Substitutions in a minibinder against a flavin reductase like protein

The surface that the binder covers is a patchwork of short helical stretches, strands and loops, with charged and polar side chains set among aromatic rings and a proline. It belongs to a flavin reductase like domain-containing protein from Parvularculaceae. All structures here are computed, and every effect on binding is a prediction drawn from them rather than a measurement.

Target sequence: MTFTVNDLKNTFTRYTTGVTIVSCIPSGSDKPIGITVNSFTSVSLDPPLVLWCIDRHSGVFDAFVGADSYAVSILREDQADISTRFATPGNHDFLEGETDTMATGAPVLRNRLAAIDCKVEARHDAGDHVILVGRIVDCDYRTGKPLMYVARSYLTGPEII

Starting minibinder, 86 residues: SRKDRIIEELKELVKNGKYEEVLSILRELAKKLESDEFYIILTIGHYVSQNYPELEDLIDKIYDILDDHYREKYGGNGDSSYMLQQ

Predicted structure:
């Protein structure tokens, strides 16, 4: 190999993304969990598919891989504190009143720029991660400014009508 | 809260150029292997990256502390949760 793990990390942080909270209700539980994700991407319009990737070493790995549904909450510019909270290992619980549900019962943030509610379509091994492909069964969007992430820094995106 | 006081103290140390003192405090916090300490270290990493992007060596050392802490508690290469699940 001609590069280090730090070279990879520094390369990846050059790619600007939005920020999401991916969430589910673990099998056998009634307590919703979430995790901050910027590996989210759209995949297909027909069928309507998205994906994100979960680290095999995540403390919530088994919960998400075992769940039949997940939701994606796209963050607003003023939600960097929520992003940092759910990015912290062991900080996966929602506060009282912070969530709502859509079609699958997977939790979404009440305060969000957009939401995508999914049934899990497929799970693919991908090295130290698993790719979780979701089939969209419901979605919504709002006006506002998105939270963005690049170079380990939060930025505010443009107003979206 | 305790987290908020520690975060504000660390931000003041960064503003005053006390980088080795910041790292010393973060390394002590990392010994506890708890979510609150992880949150503090990650918050400071974001603060320095956003407000002092030229301090590349400090930024790298802060994220090395996070990598080591993550690996000790969760295994793996320590890069996924504080890189927003990369």
């Amino acid at each position: 190999m001609t590069f280090t793990v730090n070279d990879l990390k520094n390369t990846f942080t050059r790619y600007t993304t939005g920020v999401t909270i991916v969430s589910c209700i673990p099998s056998g539980s009634d307590k919703p969990i979430g995790i901050t994700v910027n590996s989210f991407t759209s995949v297909s319009l027909d069928p309507p598919l998205v994906l994100w990737c979960i680290d095999r070493h995540s403390g919530v790995f088994d919960a998400f891989v075992g769940a039949d549904s997940y939701a994606v909450s796209i963050l607003r510019e003023d939600q960097a504190d929520i992003s940092t909270r759910f990015a912290t290992p062991g900080n996966h619980d929602f506060l009282e009143g912070e969530t709502d549900t859509m079609a699958t019962g997977a939790p979404v943030l009440r305060n969000r720029l957009a939401a995508i509610d999914c049934k899990v379509e497929a799970r693919h091994d991908a090295g130290d991660h698993v790719i979780l492909v979701g089939r969209i069964v419901d979605c919504d969007y709002r006006t506002g400014k998105p939270l963005m992430y690049v170079a380990r820094s939060y930025l505010t995106g443009p107003e979206i009508i | 809260s305790r987290k908020d006081r520690i975060i504000e103290e660390l931000k003041e140390l960064v503003k005053n150029g006390k980088y080795e003192e910041v790292l010393s405090i973060l390394r002590e916090l990392a010994k506890k292997l708890e979510s609150d300490e992880f949150y503090i270290i990650l918050t400071i990493g974001h603060y320095v990256s956003q407000n002092y992007p030229e301090l590349e060596d400090l930024i790298d050392k802060i994220y090395d502390i996070l990598d080591d802490h993550y690996r000790e508690k969760y295994g793996g290469n320590g890069d996924s949760s504080y890189m927003l699940q990369q």

The binder meets the target with helix 3, helix 4, and a tail that includes helix 5. Each candidate is built from, and compared with, the best design so far, called the parent sequence. Substituted positions always belong to the binder, and target residues are marked as such.

Candidate 1. The substitutions are L to K at position 42 in helix 3 and D to S at position 67 in helix 4. L42 packs against target T84 and A87, while D67 forms a salt bridge with target K9. The candidate underperforms by a wide margin in silico and is dropped. The model cannot place it reliably on the target. A charge in a nonpolar contact and a missing ion pair are both plausible causes.

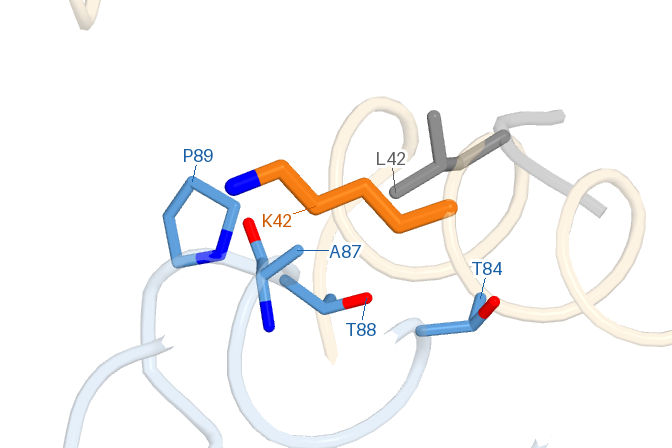
L to K at position 42 near target T84, A87, T88 and P89, with the old side chain gray, the new one orange and target residues blue. Only one of the repeated predictions is pictured each time, with dashes for its possible hydrogen bonds; the text follows the consensus of the predictions, so the two can differ.

Candidate 2. Y changes to E at position 74, where the helix 4 ring rests on target P89. By the model, this candidate is less likely to bind, so the parent sequence stays. E74 finds no lasting contact, the pose shifts, and binder M83 leaves target K9. Proline packs well against aromatic faces, which a carboxylate probably cannot replace.

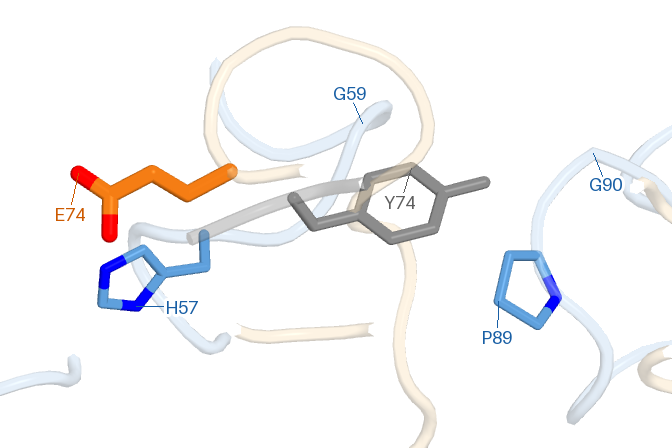
Y to E at position 74, with target H57, P89 and G90.

Candidate 3. Two loop residues change, G to N at position 75 and L to Y at position 84. G75 grazes target H57, and L84 packs against target T36, N38 and Y149. The pair is far less likely to bind, by the model, and is set aside. No dependable pose emerges. Tyrosine may be too bulky for the leucine's site, or the loop may need glycine's flexibility.

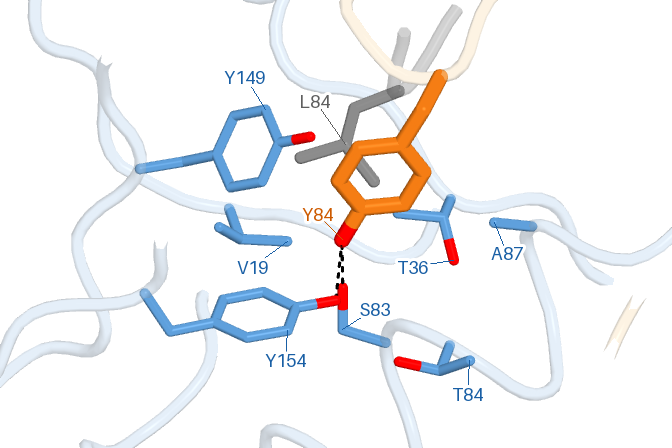
L to Y at position 84, with target T36, T84, A87, Y149 and Y154.

Candidate 4. This one combines Y to S at position 39 with Q to T at position 86. Y39 in helix 3 lies across target T84, R85 and T88, whereas Q86 only brushes target F12, N38 and H129. In silico the candidate falls far below the parent sequence. Its placement is uncertain. Losing the broad aromatic contact is the likelier cause, although neither substitution is tested alone.

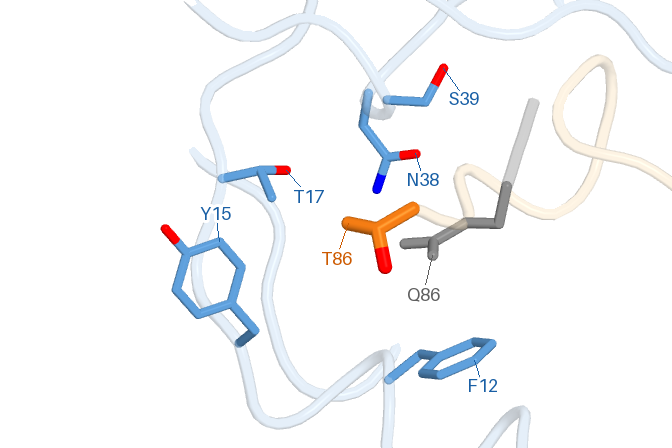
Q to T at position 86, with target F12, N38 and S39.

Candidate 5. H becomes N at position 46, and G becomes A at position 75. H46 in helix 3 hydrogen bonds to target Y149 and packs against it and target Y154, while G75 is just within reach of target H57. The model rates binding as much less likely, and neither change is kept. There is no trustworthy pose. Asparagine can hydrogen bond but has no ring to lay against the tyrosines, and the lost glycine may also matter.

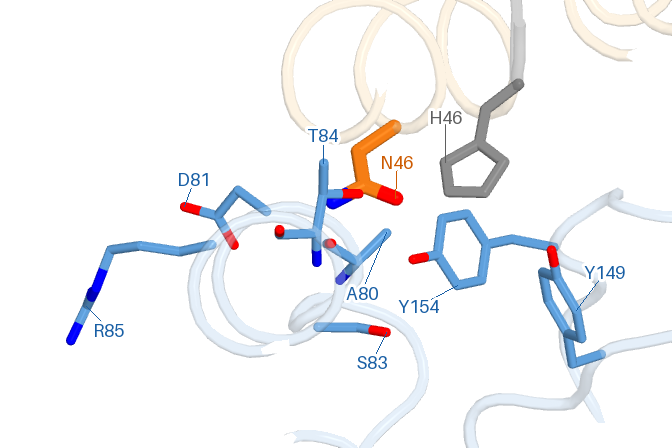
H to N at position 46, with target T84, Y149 and Y154.

Candidate 6. The substitutions are H to W at position 46, beside the same two target tyrosines, and D to N at position 64, a helix 4 site that skims target N6. The result underperforms heavily in silico. N64 skims the same residue. W46 packs against target A80 and Y154 but loses target Y149, and binder M83 and L84 lose contacts too. A larger ring seems a poor stand-in for histidine, though the second substitution may contribute.

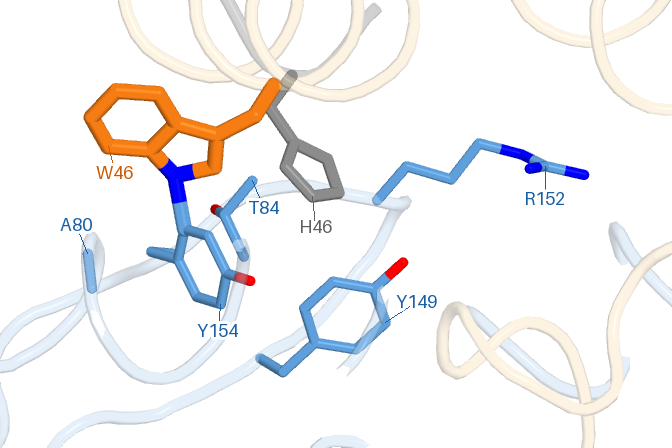
H to W at position 46, with target A80, Y149 and Y154.

Candidate 7. Y changes to F at position 70, and S to Q at position 80. Y70 in helix 4 hydrogen bonds to target D55 and packs on target P89, while S80 in helix 5 lightly touches target D55 and H129. The candidate is less likely to bind, by the model, and is discarded. F70 packs against target H57 and P89, and Q80 hydrogen bonds to target D128 and meets target H129. These gains may not repay the lost hydroxyl bond to target D55.

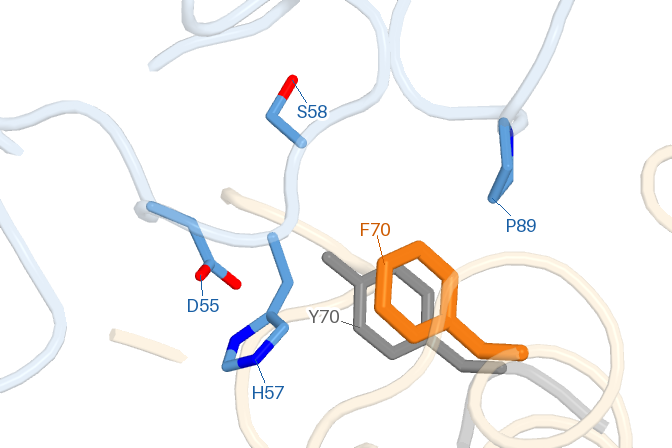
Y to F at position 70, with target D55, H57 and P89.

Candidate 8. The changes are Y to F at position 63 and Q to V at position 85. Y63 in helix 4 packs against target R152, and Q85 in the tail grazes target N38 and S39. This candidate outperforms in silico and becomes the parent sequence. F63 keeps the arginine contact, and V85 packs against target F12 and T13, while binder M83 leaves target K9. The new nonpolar contact is a plausible source of the gain, but the two substitutions cannot be separated.

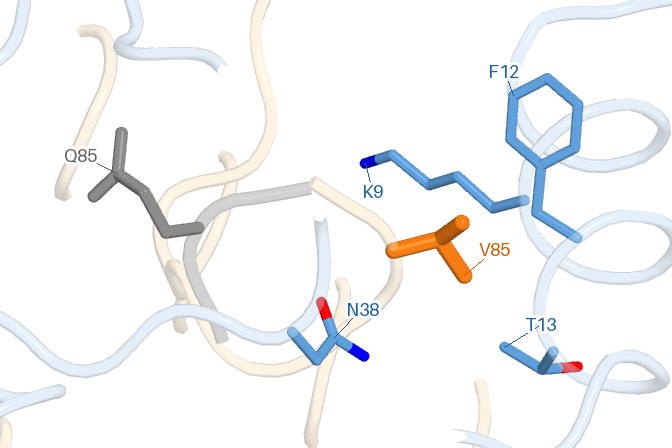
Q to V at position 85, with target K9, F12, T13 and N38.

Candidate 9. F becomes Q at position 38 in helix 3, and Y becomes K at position 82 in helix 5. In the parent sequence these rings pack against target P89 and A87, respectively. Binding is far less likely, by the model, and both rings stay. The candidate has no reliable placement. Each substitution puts a flexible polar chain against a nonpolar target residue, and either could be responsible.

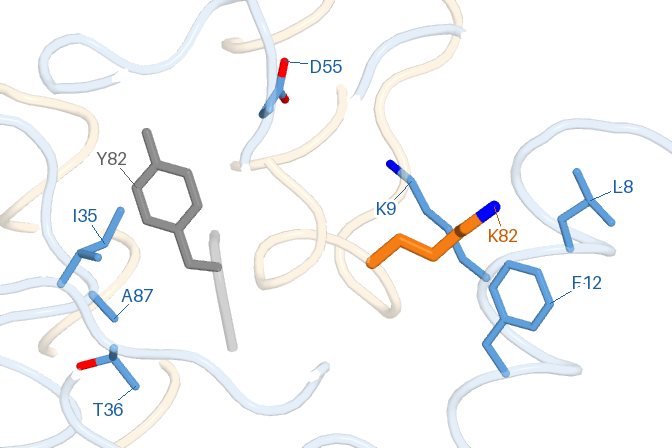
Y to K at position 82, with target K9, F12, T36 and A87.

Candidate 10. The single substitution is D to Y at position 79, a helix 5 residue that now lies against target K9. By the model, the candidate is more likely to bind, and it takes over as the parent sequence. Y79 hydrogen bonds to the backbone of target A87. Binder N77 gains a hydrogen bond to target D128, while V85 loses target F12. Tyrosine's reach probably helps, as may removing an acid that sat near target D55 in the starting design.

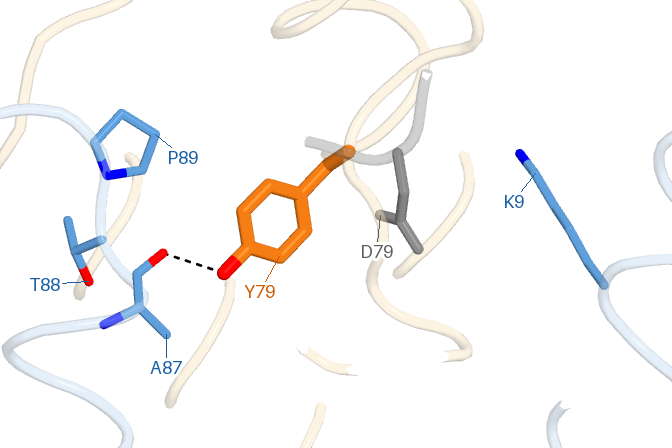
D to Y at position 79, with target K9, A87, T88 and P89.

Candidate 11. S changes to Q at position 35, where the helix 3 serine hydrogen bonds to the backbone of target P89. This substitution alone underperforms severely in silico and is rejected. The model settles on no convincing pose. Glutamine can also donate a hydrogen bond, so its extra length is the likely problem at such a close approach.

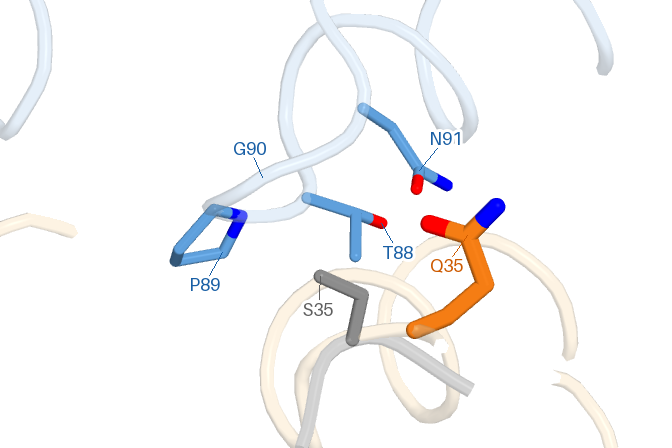
S to Q at position 35, with target T88, P89, G90 and N91.

Candidate 12. M becomes L at position 83 in helix 5, where methionine makes only glancing contact with target N38. The candidate performs about as well as the parent sequence in silico and is not adopted. L83 packs against target Y149, but this exchange of similar nonpolar side chains apparently adds little.

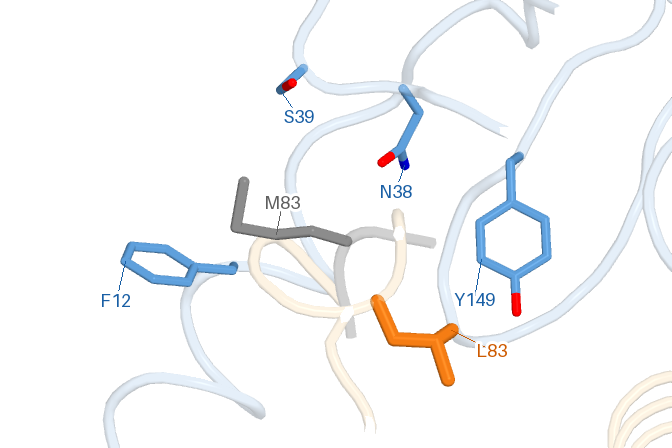
M to L at position 83, with target F12, N38, S39 and Y149.

Candidate 13. The substitutions are G to S at position 75, at the edge of target H57, and Y to E at position 79, which bonds to the backbone of target A87. The model finds this pair less likely to bind, and the parent sequence stands. S75 has no stable contact, and E79 only brushes target D128. Binder S49 gains hydrogen bonds to target A151, R152 and S153, but binder Y70, N77 and L84 lose contacts. An acid at 79 again seems inferior to tyrosine, though the serine may share the blame.

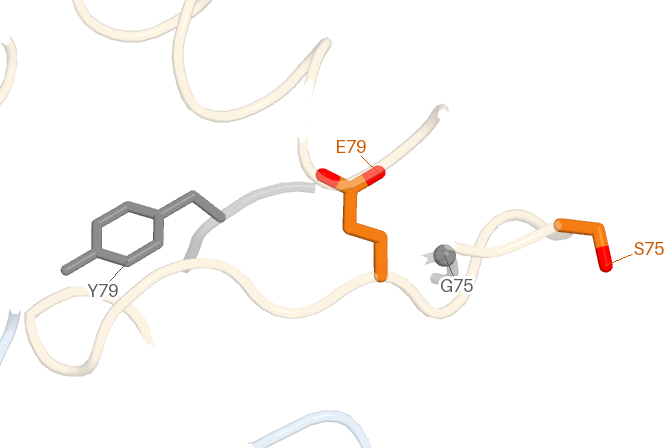
Y to E at position 79 and G to S at position 75, with no target residue close enough to be drawn.

Candidate 14. L changes to E at position 84. The leucine packs against target T36, N38 and Y149, and its backbone hydrogen bonds to target N38. In silico, the candidate badly underperforms. No pose is predicted with confidence. The site probably suits a compact nonpolar group, and a carboxylate would be costly to bury there.

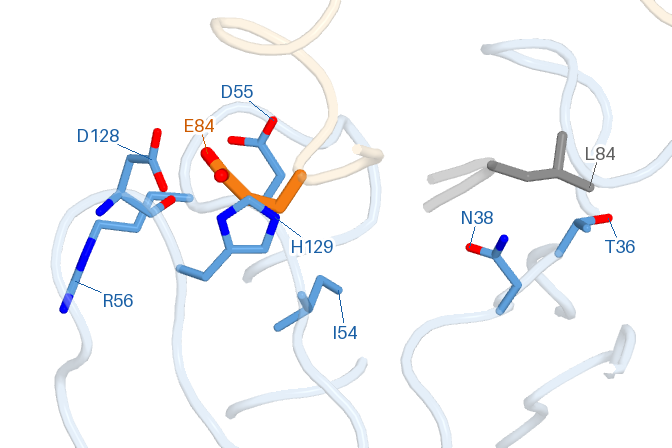
L to E at position 84, with target T36, N38, D55 and D128.

Candidate 15. H becomes Q at position 46, the residue that bonds to target Y149 and packs against target Y149 and Y154. The candidate is less likely to bind, by the model, so histidine remains. Q46 hydrogen bonds to target T84 and Y154 and still packs on the latter, but loses target Y149. Binder Q50 and L84 also give up contacts. Together with the asparagine and tryptophan candidates, this suggests that a small polar ring fits best.

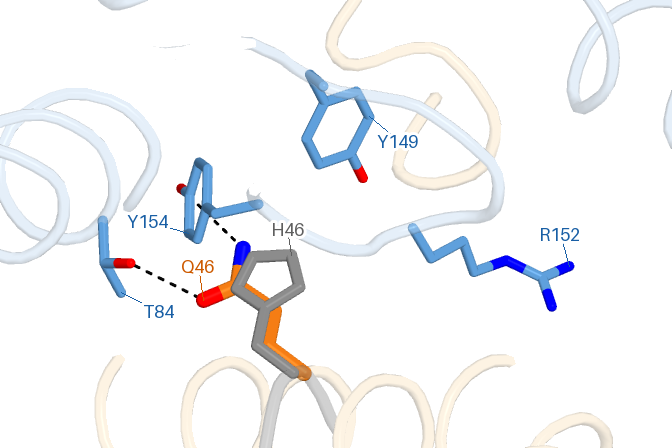
H to Q at position 46, with target T84, Y149 and Y154.

Candidate 16. H to Y at position 69 is paired with M to L at position 83. H69 in helix 4 has no persistent target contact, and M83 grazes target N38. The pair outperforms in silico and is carried forward as the parent sequence. The backbone of L83 hydrogen bonds to target N38, and binder Y70 regains its bond to target D55. Y69 remains off the target. Since L83 alone is neutral, Y69 seems to matter, by itself or in combination, but its contacts do not explain how.

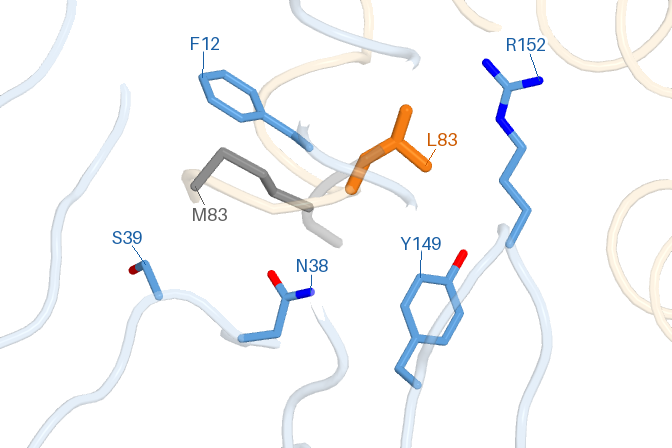
M to L at position 83, with target F12, N38, S39 and Y149.

Candidate 17. F changes to L at position 38, whose ring packs against target T88 and P89. By the model, binding becomes much less likely, and phenylalanine is retained. L38 hardly reaches either residue, and binder Y70 loses target D55, although binder L42, S81 and Y82 gain contacts. Nonpolar character alone appears insufficient here without the broad, flat ring.

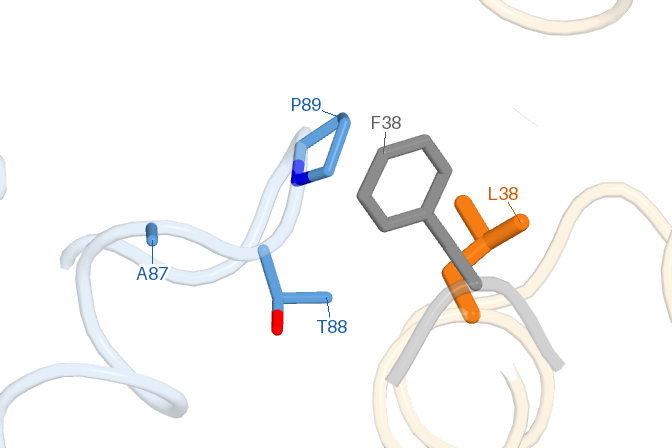
F to L at position 38, with target A87, T88 and P89.

Candidate 18. The substitutions are Y to D at position 74 and N to E at position 77. Y74 rests on target P89, and N77 in the loop lightly touches target K9 and D128. The candidate underperforms sharply in silico and is dropped. Both acids merely graze target H57. Binder Y79 trades its bond to target A87 for packing on target V5, and binder Q50 stops packing on target Y154. Losing the ring at 74 probably hurts again, and added negative charge may compound it.

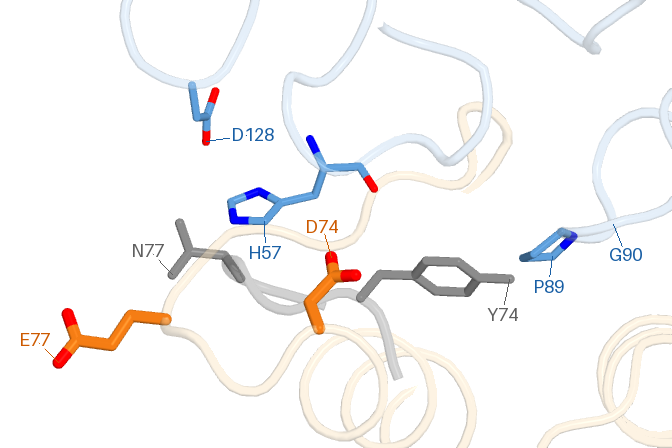
Y to D at position 74 and N to E at position 77, with target H57, P89, G90 and D128.

The best design overall is candidate 16, which carries F63, Y69, Y79, L83 and V85. It has a confidently modelled interface and far outperforms the starting design in silico.

Final sequence: SRKDRIIEELKELVKNGKYEEVLSILRELAKKLESDEFYIILTIGHYVSQNYPELEDLIDKIFDILDDYYREKYGGNGYSSYLLVQ

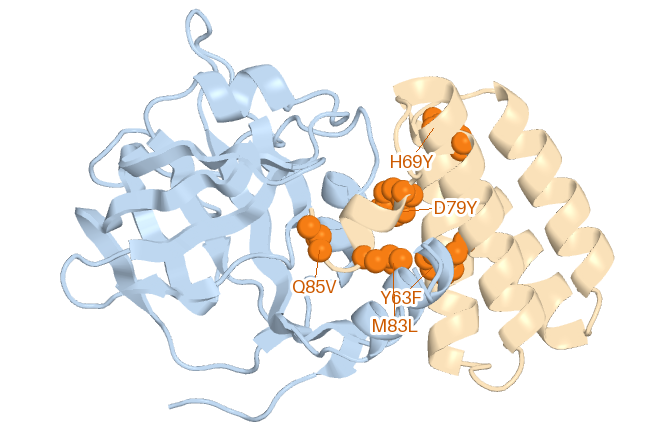
The final complex, with the target pale blue, the binder pale orange and side chains that differ from the start as orange spheres.

The predictions favor a binder that surrounds target P89 with aromatic rings, from F38, Y70 and Y74, and reaches its backbone with a short donor, S35. They favor histidine at 46 against target Y149 and Y154, a tyrosine at 79 that reaches the backbone of target A87, and leucine at 84, which in the final model packs against target T13.

Other preferences rest on paired substitutions and are less certain. These are Y39 and L42 over target T84, the Y70 hydroxyl at target D55, the D67 salt bridge with target K9, F63 against target R152, valine at 85, glycine at 75, and Y69 together with L83. The predictions argue against acids at 74, 79 and 84, a longer chain at 35, and removing the ring at 38 or 46. New contacts elsewhere do not make up for losing these ones in the candidates modelled.